User: The target is a bacterial flavoprotein domain-containing protein.

Target sequence: MFDILVLLPCTGNTIAKLANGITDTPALMAAKAHLRNNRPLLISLSTNDALGMNMKNIGILMNTKHIFFIPFAQDNPGKKPNSMISHTELLIPSIEAALEGRQIQPVIGGAPCVE

Starting nanobody binder: QVQLVESGGGPVEAGGSLRLSCAASGRTFSDYWIAWFRQAPGKEREFLSVLVGSTGITSIADSVKGRFTMSRDPAKITVYLQMNGLKPEDTAVYYCAANYIEDDGVLPINLKKADWGQGTQVTVSS

Computed backbone of the complex, before any changes:
């Protein structure tokens, strides 16, 4: 029933390796096996270079079947302009959507206002 | 394999409150993710809340948000589910689920590999 794998946190190194087919850690091996079986993989990205070198890798993963993201945004655009983190309070709604084959929306931008 | 013990279930009147407890085996909270689920008669198991021990991240299902809250005992590997404003539709067996987070929380959370408690019955009378 809950046949889903969550990478939390999914760091810049993990994002880059996953996007480029590198499976040199247990997490990456598990992710590759999960995707090979057409099962959802949910990514909670947390990286300081999301808008830098890793932007292309995030783009590859967002365009990959069975990969879904917990919604994410810049956490500190004034002091860390390339950094993005996930709204991890949305973990359960993101899991539910991914199990139905849906990407929860909005995936990028301002967080839902939760005081 | 994580051993889990739920407690705190029972009968309660509509509008009432209960606090469920889940005690996990082991010594280090940061090694685990721990979650609450429930299963009403004739329905599939519903994911309610999760705490990721390594990060302290919590999430709670929209269906119970504002009524149910998850907390932990800082001295033990024990999590709580505080259930307020209970309704007859909350009647279910409530399950605790957990497993290790390998490699200091870098490894995936694999819900398929969850270890489960025996469950505790919550019955809300109208």
């Amino acid at each position: 029933m809950f046949d889903i794998l969550v990478l939390l946190p999914c760091t810049g190194n993990t994002i880059a390796k996953l996007a480029n087919g590198i499976t040199d850690t247990p997490a990456l091996m598990a992710a590759k096996a999960h995707l090979r079986n057409n099962r959802p993989l949910l990514i909670s990205l947390s990286t300081n270079d999301a808008l830098g070198m890793n932007m292309k890798n995030i783009g590859i993963l967002m365009n990959t079947k069975h990969i879904f993201f917990i919604p994410f945004a810049q956490d500190n655009p004034g002091k860390k302009p390339n950094s993005m983190i996930s709204h991890t309070e949305l973990l359960i709604p993101s899991i539910e959507a991914a199990l139905e084959g849906r990407q929860i929306q909005p995936v990028i931008g301002g967080a839902p206002c939760v005081e | 394999q994580v051993q889990l013990v739920e407690s705190g279930g029972g009968p309660v009147e509509a509008g009432g409150s209960l606090r469920l407890s889940c005690a996990a085996s082991g010594r280090t909270f940061s090694d685990y993710w721990i979650a609450w689920f429930r299963q009403a008669p004739g329905k599939e198991r519903e994911f309610l809340s999760v705490l990721v021990g390594s990060t302290g991240i919590t999430s709670i299902a929209d269906s119970v948000k504002g009524r149910f809250t998850m907390s932990r005992d800082p001295a033990k590997i024990t999590v709580y589910l505080q259930m307020n404003g209970l309704k007859p539709e909350d009647t279910a067996v409530y399950y605790c689920a957990a497993n290790y987070i390998e490699d200091d929380g870098v490894l995936p959370i694999n819900l398929k590999k969850a270890d489960w408690g025996q469950g505790t019955q919550v019955t809300v009378s109208s």

Advisor: All structures and binding effects discussed here are computed predictions rather than laboratory measurements.

User: Binder S59, in CDR2, hydrogen-bonds to the backbone of target E89, L91 and I92 and rests against the latter two. Does S59I disrupt association?

Advisor: Yes, predicted association is severely disrupted, and the starting design remains the current lead. The variant cannot be placed reliably on the target. Isoleucine has no hydroxyl for those hydrogen bonds and is probably too bulky here.

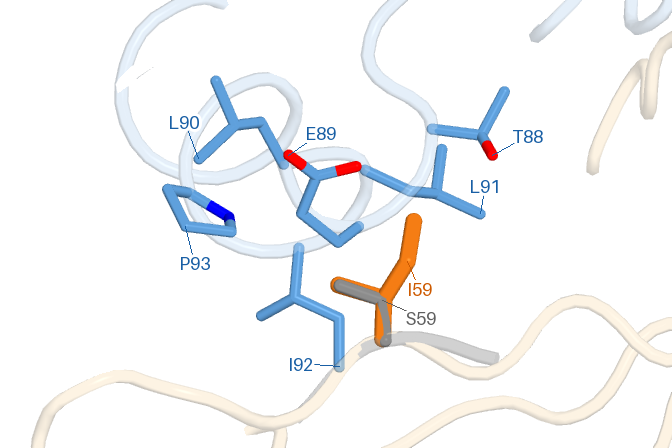
S59I is overlaid on the earlier pose near target E89, L91 and I92, with the old side chain gray, the new one orange and target residues blue. In every panel, a dashed line is a polar contact in that particular model; the text goes by what most predictions agree on, which may be fewer bonds.

User: Binder G105, in CDR3, only grazes target P9. What happens to affinity with G105T?

Advisor: Predicted affinity rises, and the mutation is kept. T105 lies against target P9 and forms a backbone hydrogen bond with target L8. The pose shifts: binder L107 replaces I109 as the backbone partner of target V6, and binder V106 meets target L5. The gain may come from this realignment of CDR3 along the target strand.

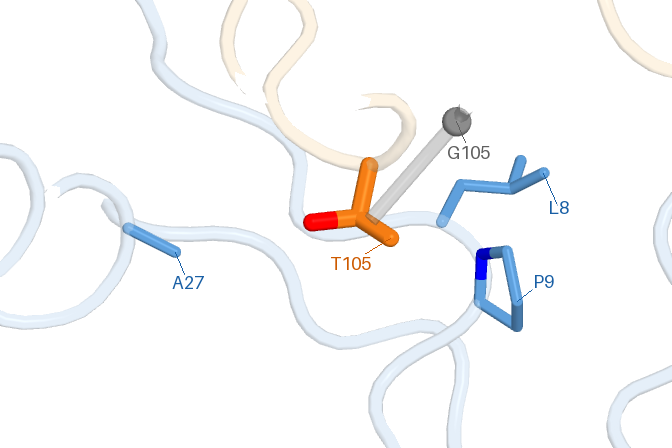
G105T is shown with target L8, P9 and A27.

User: Binder L107 now pairs with the backbone of target V6. Is L107M expected to increase affinity?

Advisor: Yes, an increase is expected, and this becomes the current lead. M107 keeps the backbone bond and also nestles against V6, while binder V106 and P108 gain contact with target L7 and L5, respectively. Flexible, unbranched methionine probably fits the strand more closely.

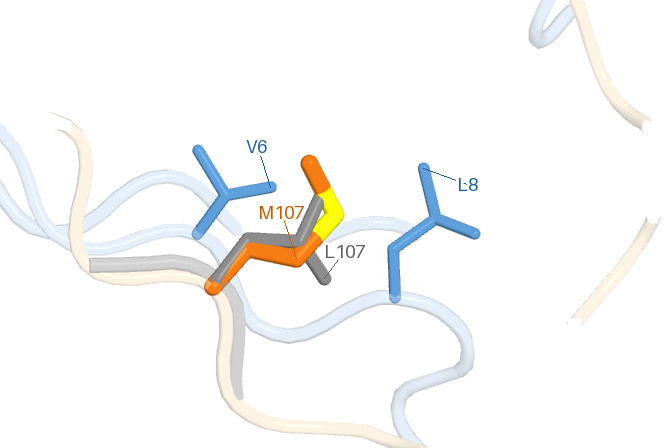
L107M is shown with target V6 and L8.

User: Binder L111 leans on target F2 and shares a backbone hydrogen bond with it. Should I prioritize L111P?

Advisor: No, predicted binding falls, so L111 stays. Proline still touches F2, but the hydrogen bond disappears, consistent with its lack of an amide hydrogen. In this design, that loss may outweigh the contacts gained elsewhere with target I4, L8 and P26.

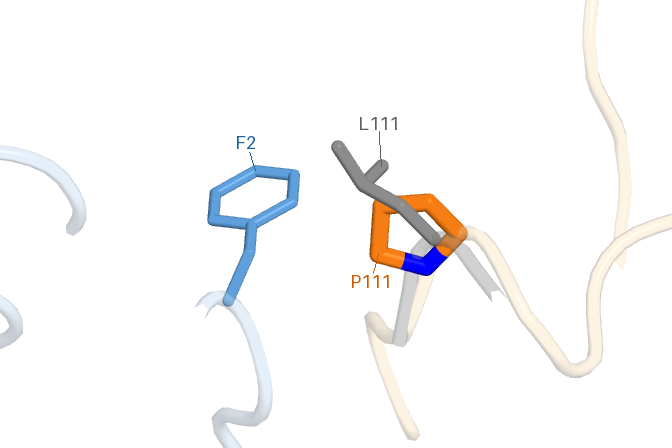
L111P is shown beside target F2.

User: Binder S59 still bonds to the backbone of target E89, L91 and I92. Does S59N disrupt association?

Advisor: Yes, modelled association is far weaker, and S59 stays. N59 merely brushes target L8, P9 and T88, and in the shifted pose binder F47 and V50 lose contact with target I95 and L91, respectively. Since both polar and hydrophobic replacements fare badly, the site seems to need serine's small size and hydroxyl geometry.

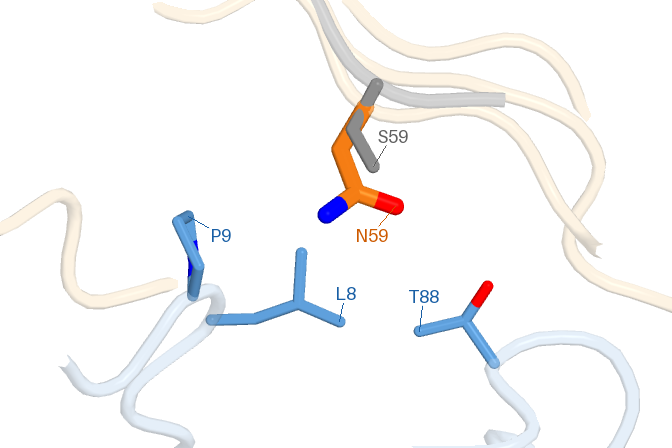
S59N is shown near target L8, P9 and T88, with the old binder overlaid on the new pose.

User: Binder E102 has no stable target contact, and P108 sits against target L5. What happens to affinity with E102I/P108H?

Advisor: Computed affinity rises, and both mutations join the current lead. H108 retains L5 and hydrogen-bonds to target D3, while I102 skims target P26. Binder D103 also settles against P26, and M107 against target L8. The new hydrogen bond plausibly helps, but this step cannot separate the two mutations.

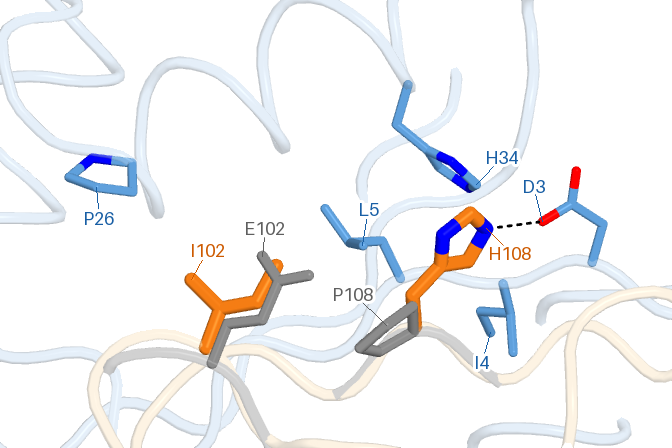
E102I/P108H is shown with target D3, L5, P26 and H34.

User: Binder S30, in CDR1, makes no lasting contact, while L111 has its backbone bond and packing with target F2. Is S30D/L111P expected to increase affinity?

Advisor: No, little change is expected, and neither is kept. D30 does not engage the target, P111 touches F2 without the backbone bond, and binder N110 loses a hydrogen bond to target D3. The contacts do not explain why proline is tolerated this time.

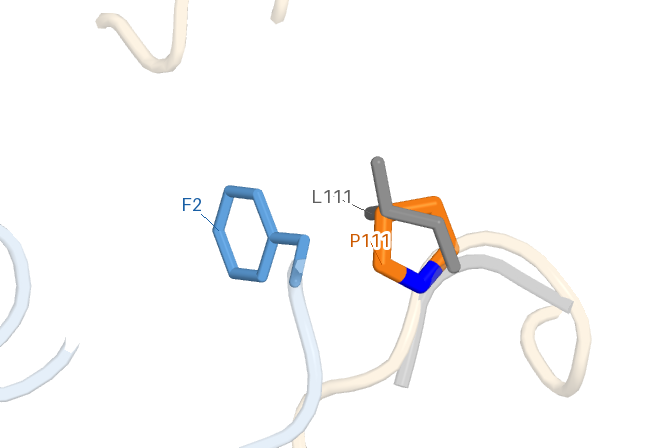
L111P, from S30D/L111P, is shown beside target F2.

User: Binder H108 and N110 both hydrogen-bond to target D3, and they pack against target L5 and D3, respectively. Should I prioritize H108A/N110A?

Advisor: No, deprioritize it; predicted binding falls, and the current lead stands. The alanines make only glancing contact along target I4 to L7. Losing the polar bonds and packing is the likely cost, though neither mutation can be blamed individually.

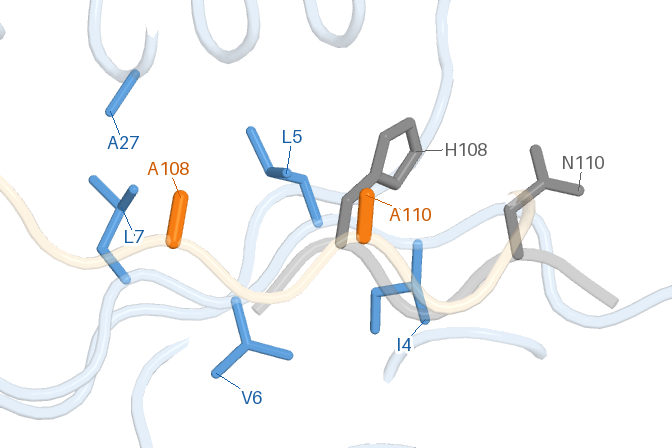
H108A/N110A is shown near target I4 to L7, with the old binder overlaid on the new pose.

User: Binder D103 rests on target P26, and T105 pairs with the backbone of target L8. Does D103P/T105D disrupt association?

Advisor: No, predicted association is essentially unaffected, and the pair is not adopted. P103 makes a backbone hydrogen bond with target A27, while D105 keeps the L8 bond and touches target P9. Position 105 may tolerate the swap because its bond uses the main chain.

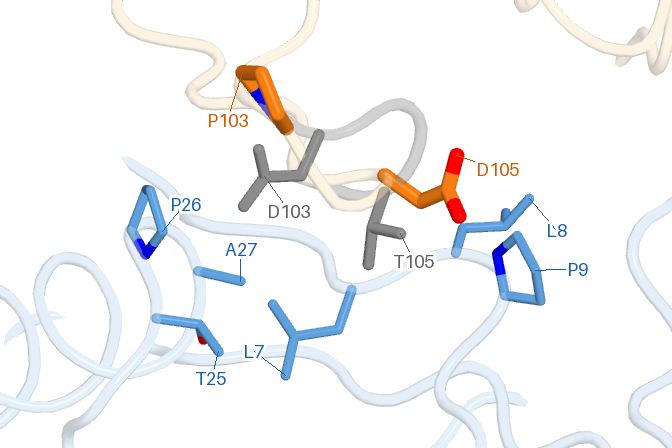
D103P/T105D is shown with target L8, P9, P26 and A27.

User: Binder V106 is tucked against target L5, L7 and A27. What happens to affinity with V106L?

Advisor: Modelled affinity holds steady, so V106 stays. Leucine touches the same residues, and binder I102 and D103 gain contacts around target P26 and A27. Valine apparently covers this hydrophobic patch well enough already.

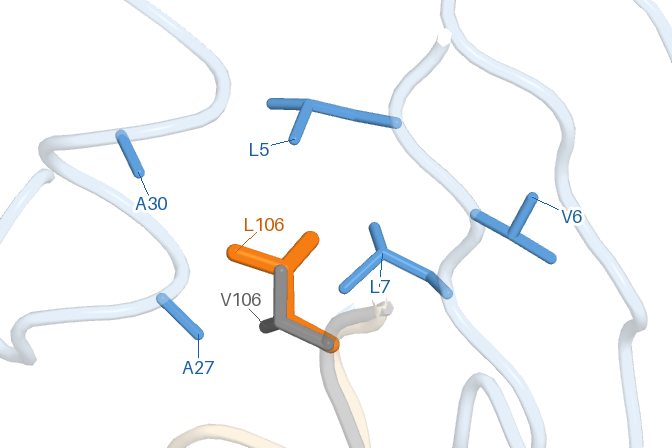
V106L is shown with target L5, L7 and A27.

User: Binder V50 contacts target L91 and I92, while I109 touches target F2 and pairs with the backbone of target I4. Is V50F/I109F expected to increase affinity?

Advisor: No, a decrease is expected, and both are dropped. F50 keeps the same partners, and F109 keeps its own while adding packing against target I4, V6 and I95. The contacts alone do not explain the decline, though one or both rings may crowd the interface.

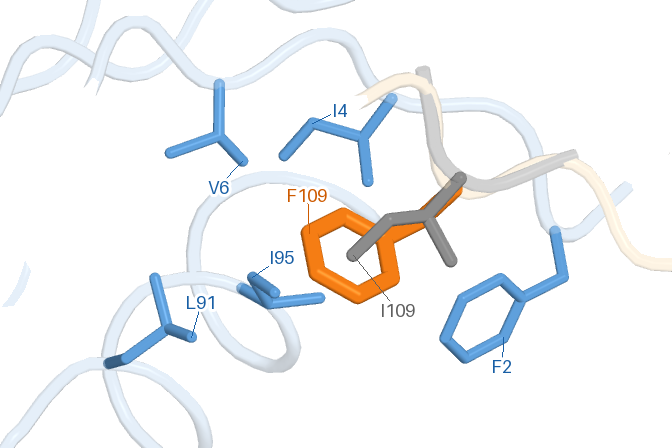
I109F, from V50F/I109F, is shown with target F2, I4, V6 and I95.

User: Binder D103 lies against target P26. Should I prioritize D103G?

Advisor: There is no particular reason to; predicted binding is about the same, and D103 stays. Glycine has no stable target contact, suggesting that touching P26 contributes little.

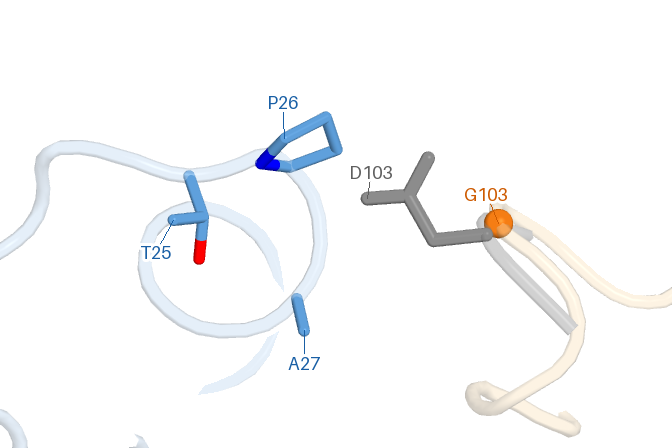
D103G is shown with target T25, P26 and A27.

User: Does D103S, at that same contact with target P26, disrupt association?

Advisor: No, computed association hardly changes, and the current lead stands. Serine only grazes P26. Together with the glycine and proline variants, this suggests a permissive position.

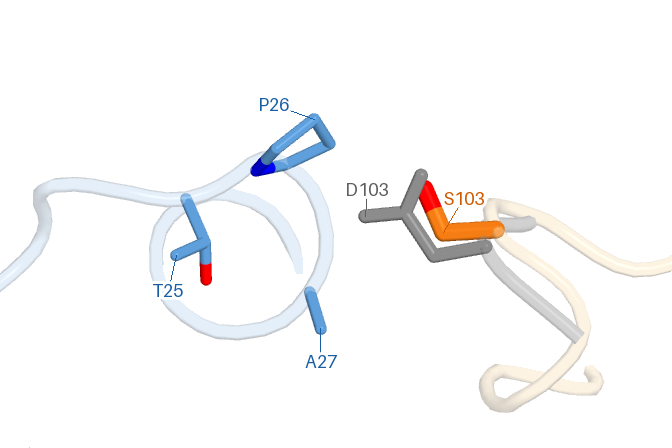
D103S is shown with target T25, P26 and A27.

User: Binder V52, in CDR2, lightly brushes target L8 and L91. What happens to affinity with V52T?

Advisor: Predicted affinity holds steady, and V52 stays. T52 makes no persistent contact, while binder D103 picks up target A27. Position 52 is probably too peripheral for a methyl-to-hydroxyl swap to matter.

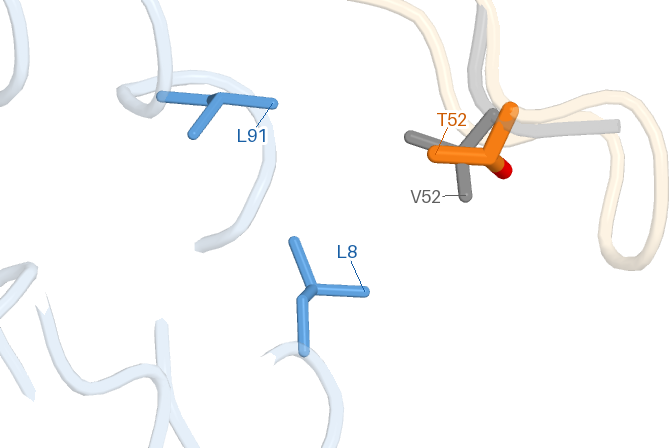
V52T is shown with target L8 and L91.

User: Binder H108 bonds to target D3 and touches L5, and binder L111 holds target F2 through backbone and packing. Is H108L/L111P expected to increase affinity?

Advisor: No, a decrease is expected, so neither is carried forward. Packing against L5 and F2 survives, but both hydrogen bonds vanish. Binder M107 also loses its packing against target V6 and L8, and D103 leaves target P26. CDR3 may sit less snugly, though each mutation's share is unclear.

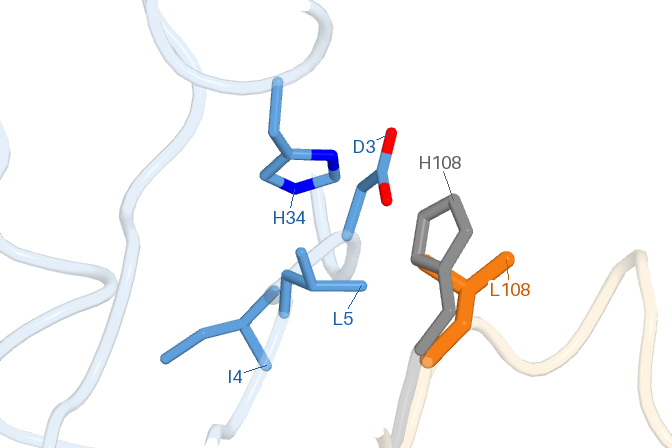
H108L, from H108L/L111P, is shown with target D3, I4, L5 and H34.

User: Binder D104 just skims target L8 and P9. Should I prioritize D104T?

Advisor: There is no particular reason to; modelled binding is about unchanged, and D104 stays. T104 has only faint contact with L8, so this side chain probably matters little.

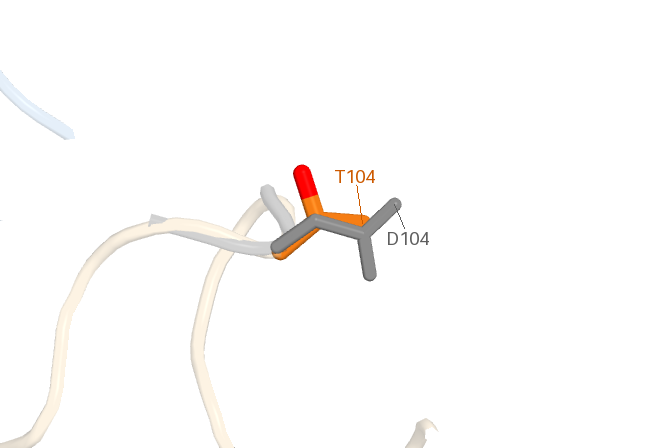
D104T is shown with no target residue close enough to draw.

User: Which design comes out best overall?

Advisor: The current lead, carrying E102I/G105T/L107M/P108H, is predicted to bind far better than the starting design, with a confidently modelled interface.

Its sequence is: QVQLVESGGGPVEAGGSLRLSCAASGRTFSDYWIAWFRQAPGKEREFLSVLVGSTGITSIADSVKGRFTMSRDPAKITVYLQMNGLKPEDTAVYYCAANYIIDDTVMHINLKKADWGQGTQVTVSS

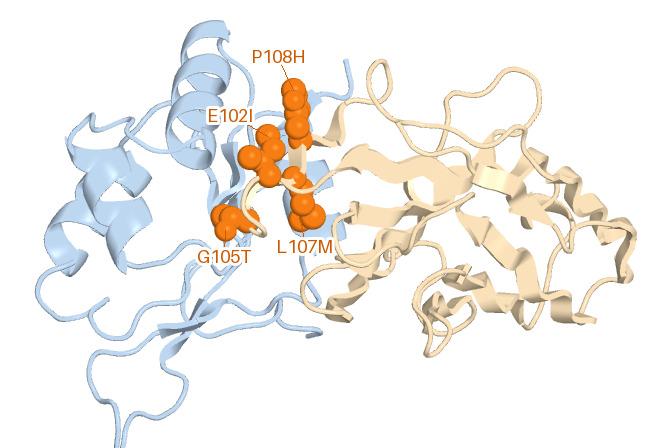
The whole complex is shown with the target pale blue, the binder pale orange and the side chains of E102I/G105T/L107M/P108H as orange spheres.

User: What does this target want from a binder?

Advisor: The predictions favor a CDR3 that runs along the target's N-terminal strand, with binder T105, M107, I109 and L111 bonding through their backbones to target L8, V6, I4 and F2, respectively. Suitable side chains are valine or leucine at 106, flexible methionine at 107, and hydrogen-bond partners for target D3 at 108 and 110.

They also favor a small serine at binder 59 against the backbone of target E89, L91 and I92, with hydrophobic binder F37, F47 and V50 covering target F2, L91, I92 and I95. Binder positions 52, 103 and 104 tolerate the changes tried but gain nothing from them.

The predictions argue most strongly against larger residues at 59. They also disfavor trimming 108 and 110 together to alanine, placing phenylalanine at both 50 and 109, and, less consistently, proline at 111.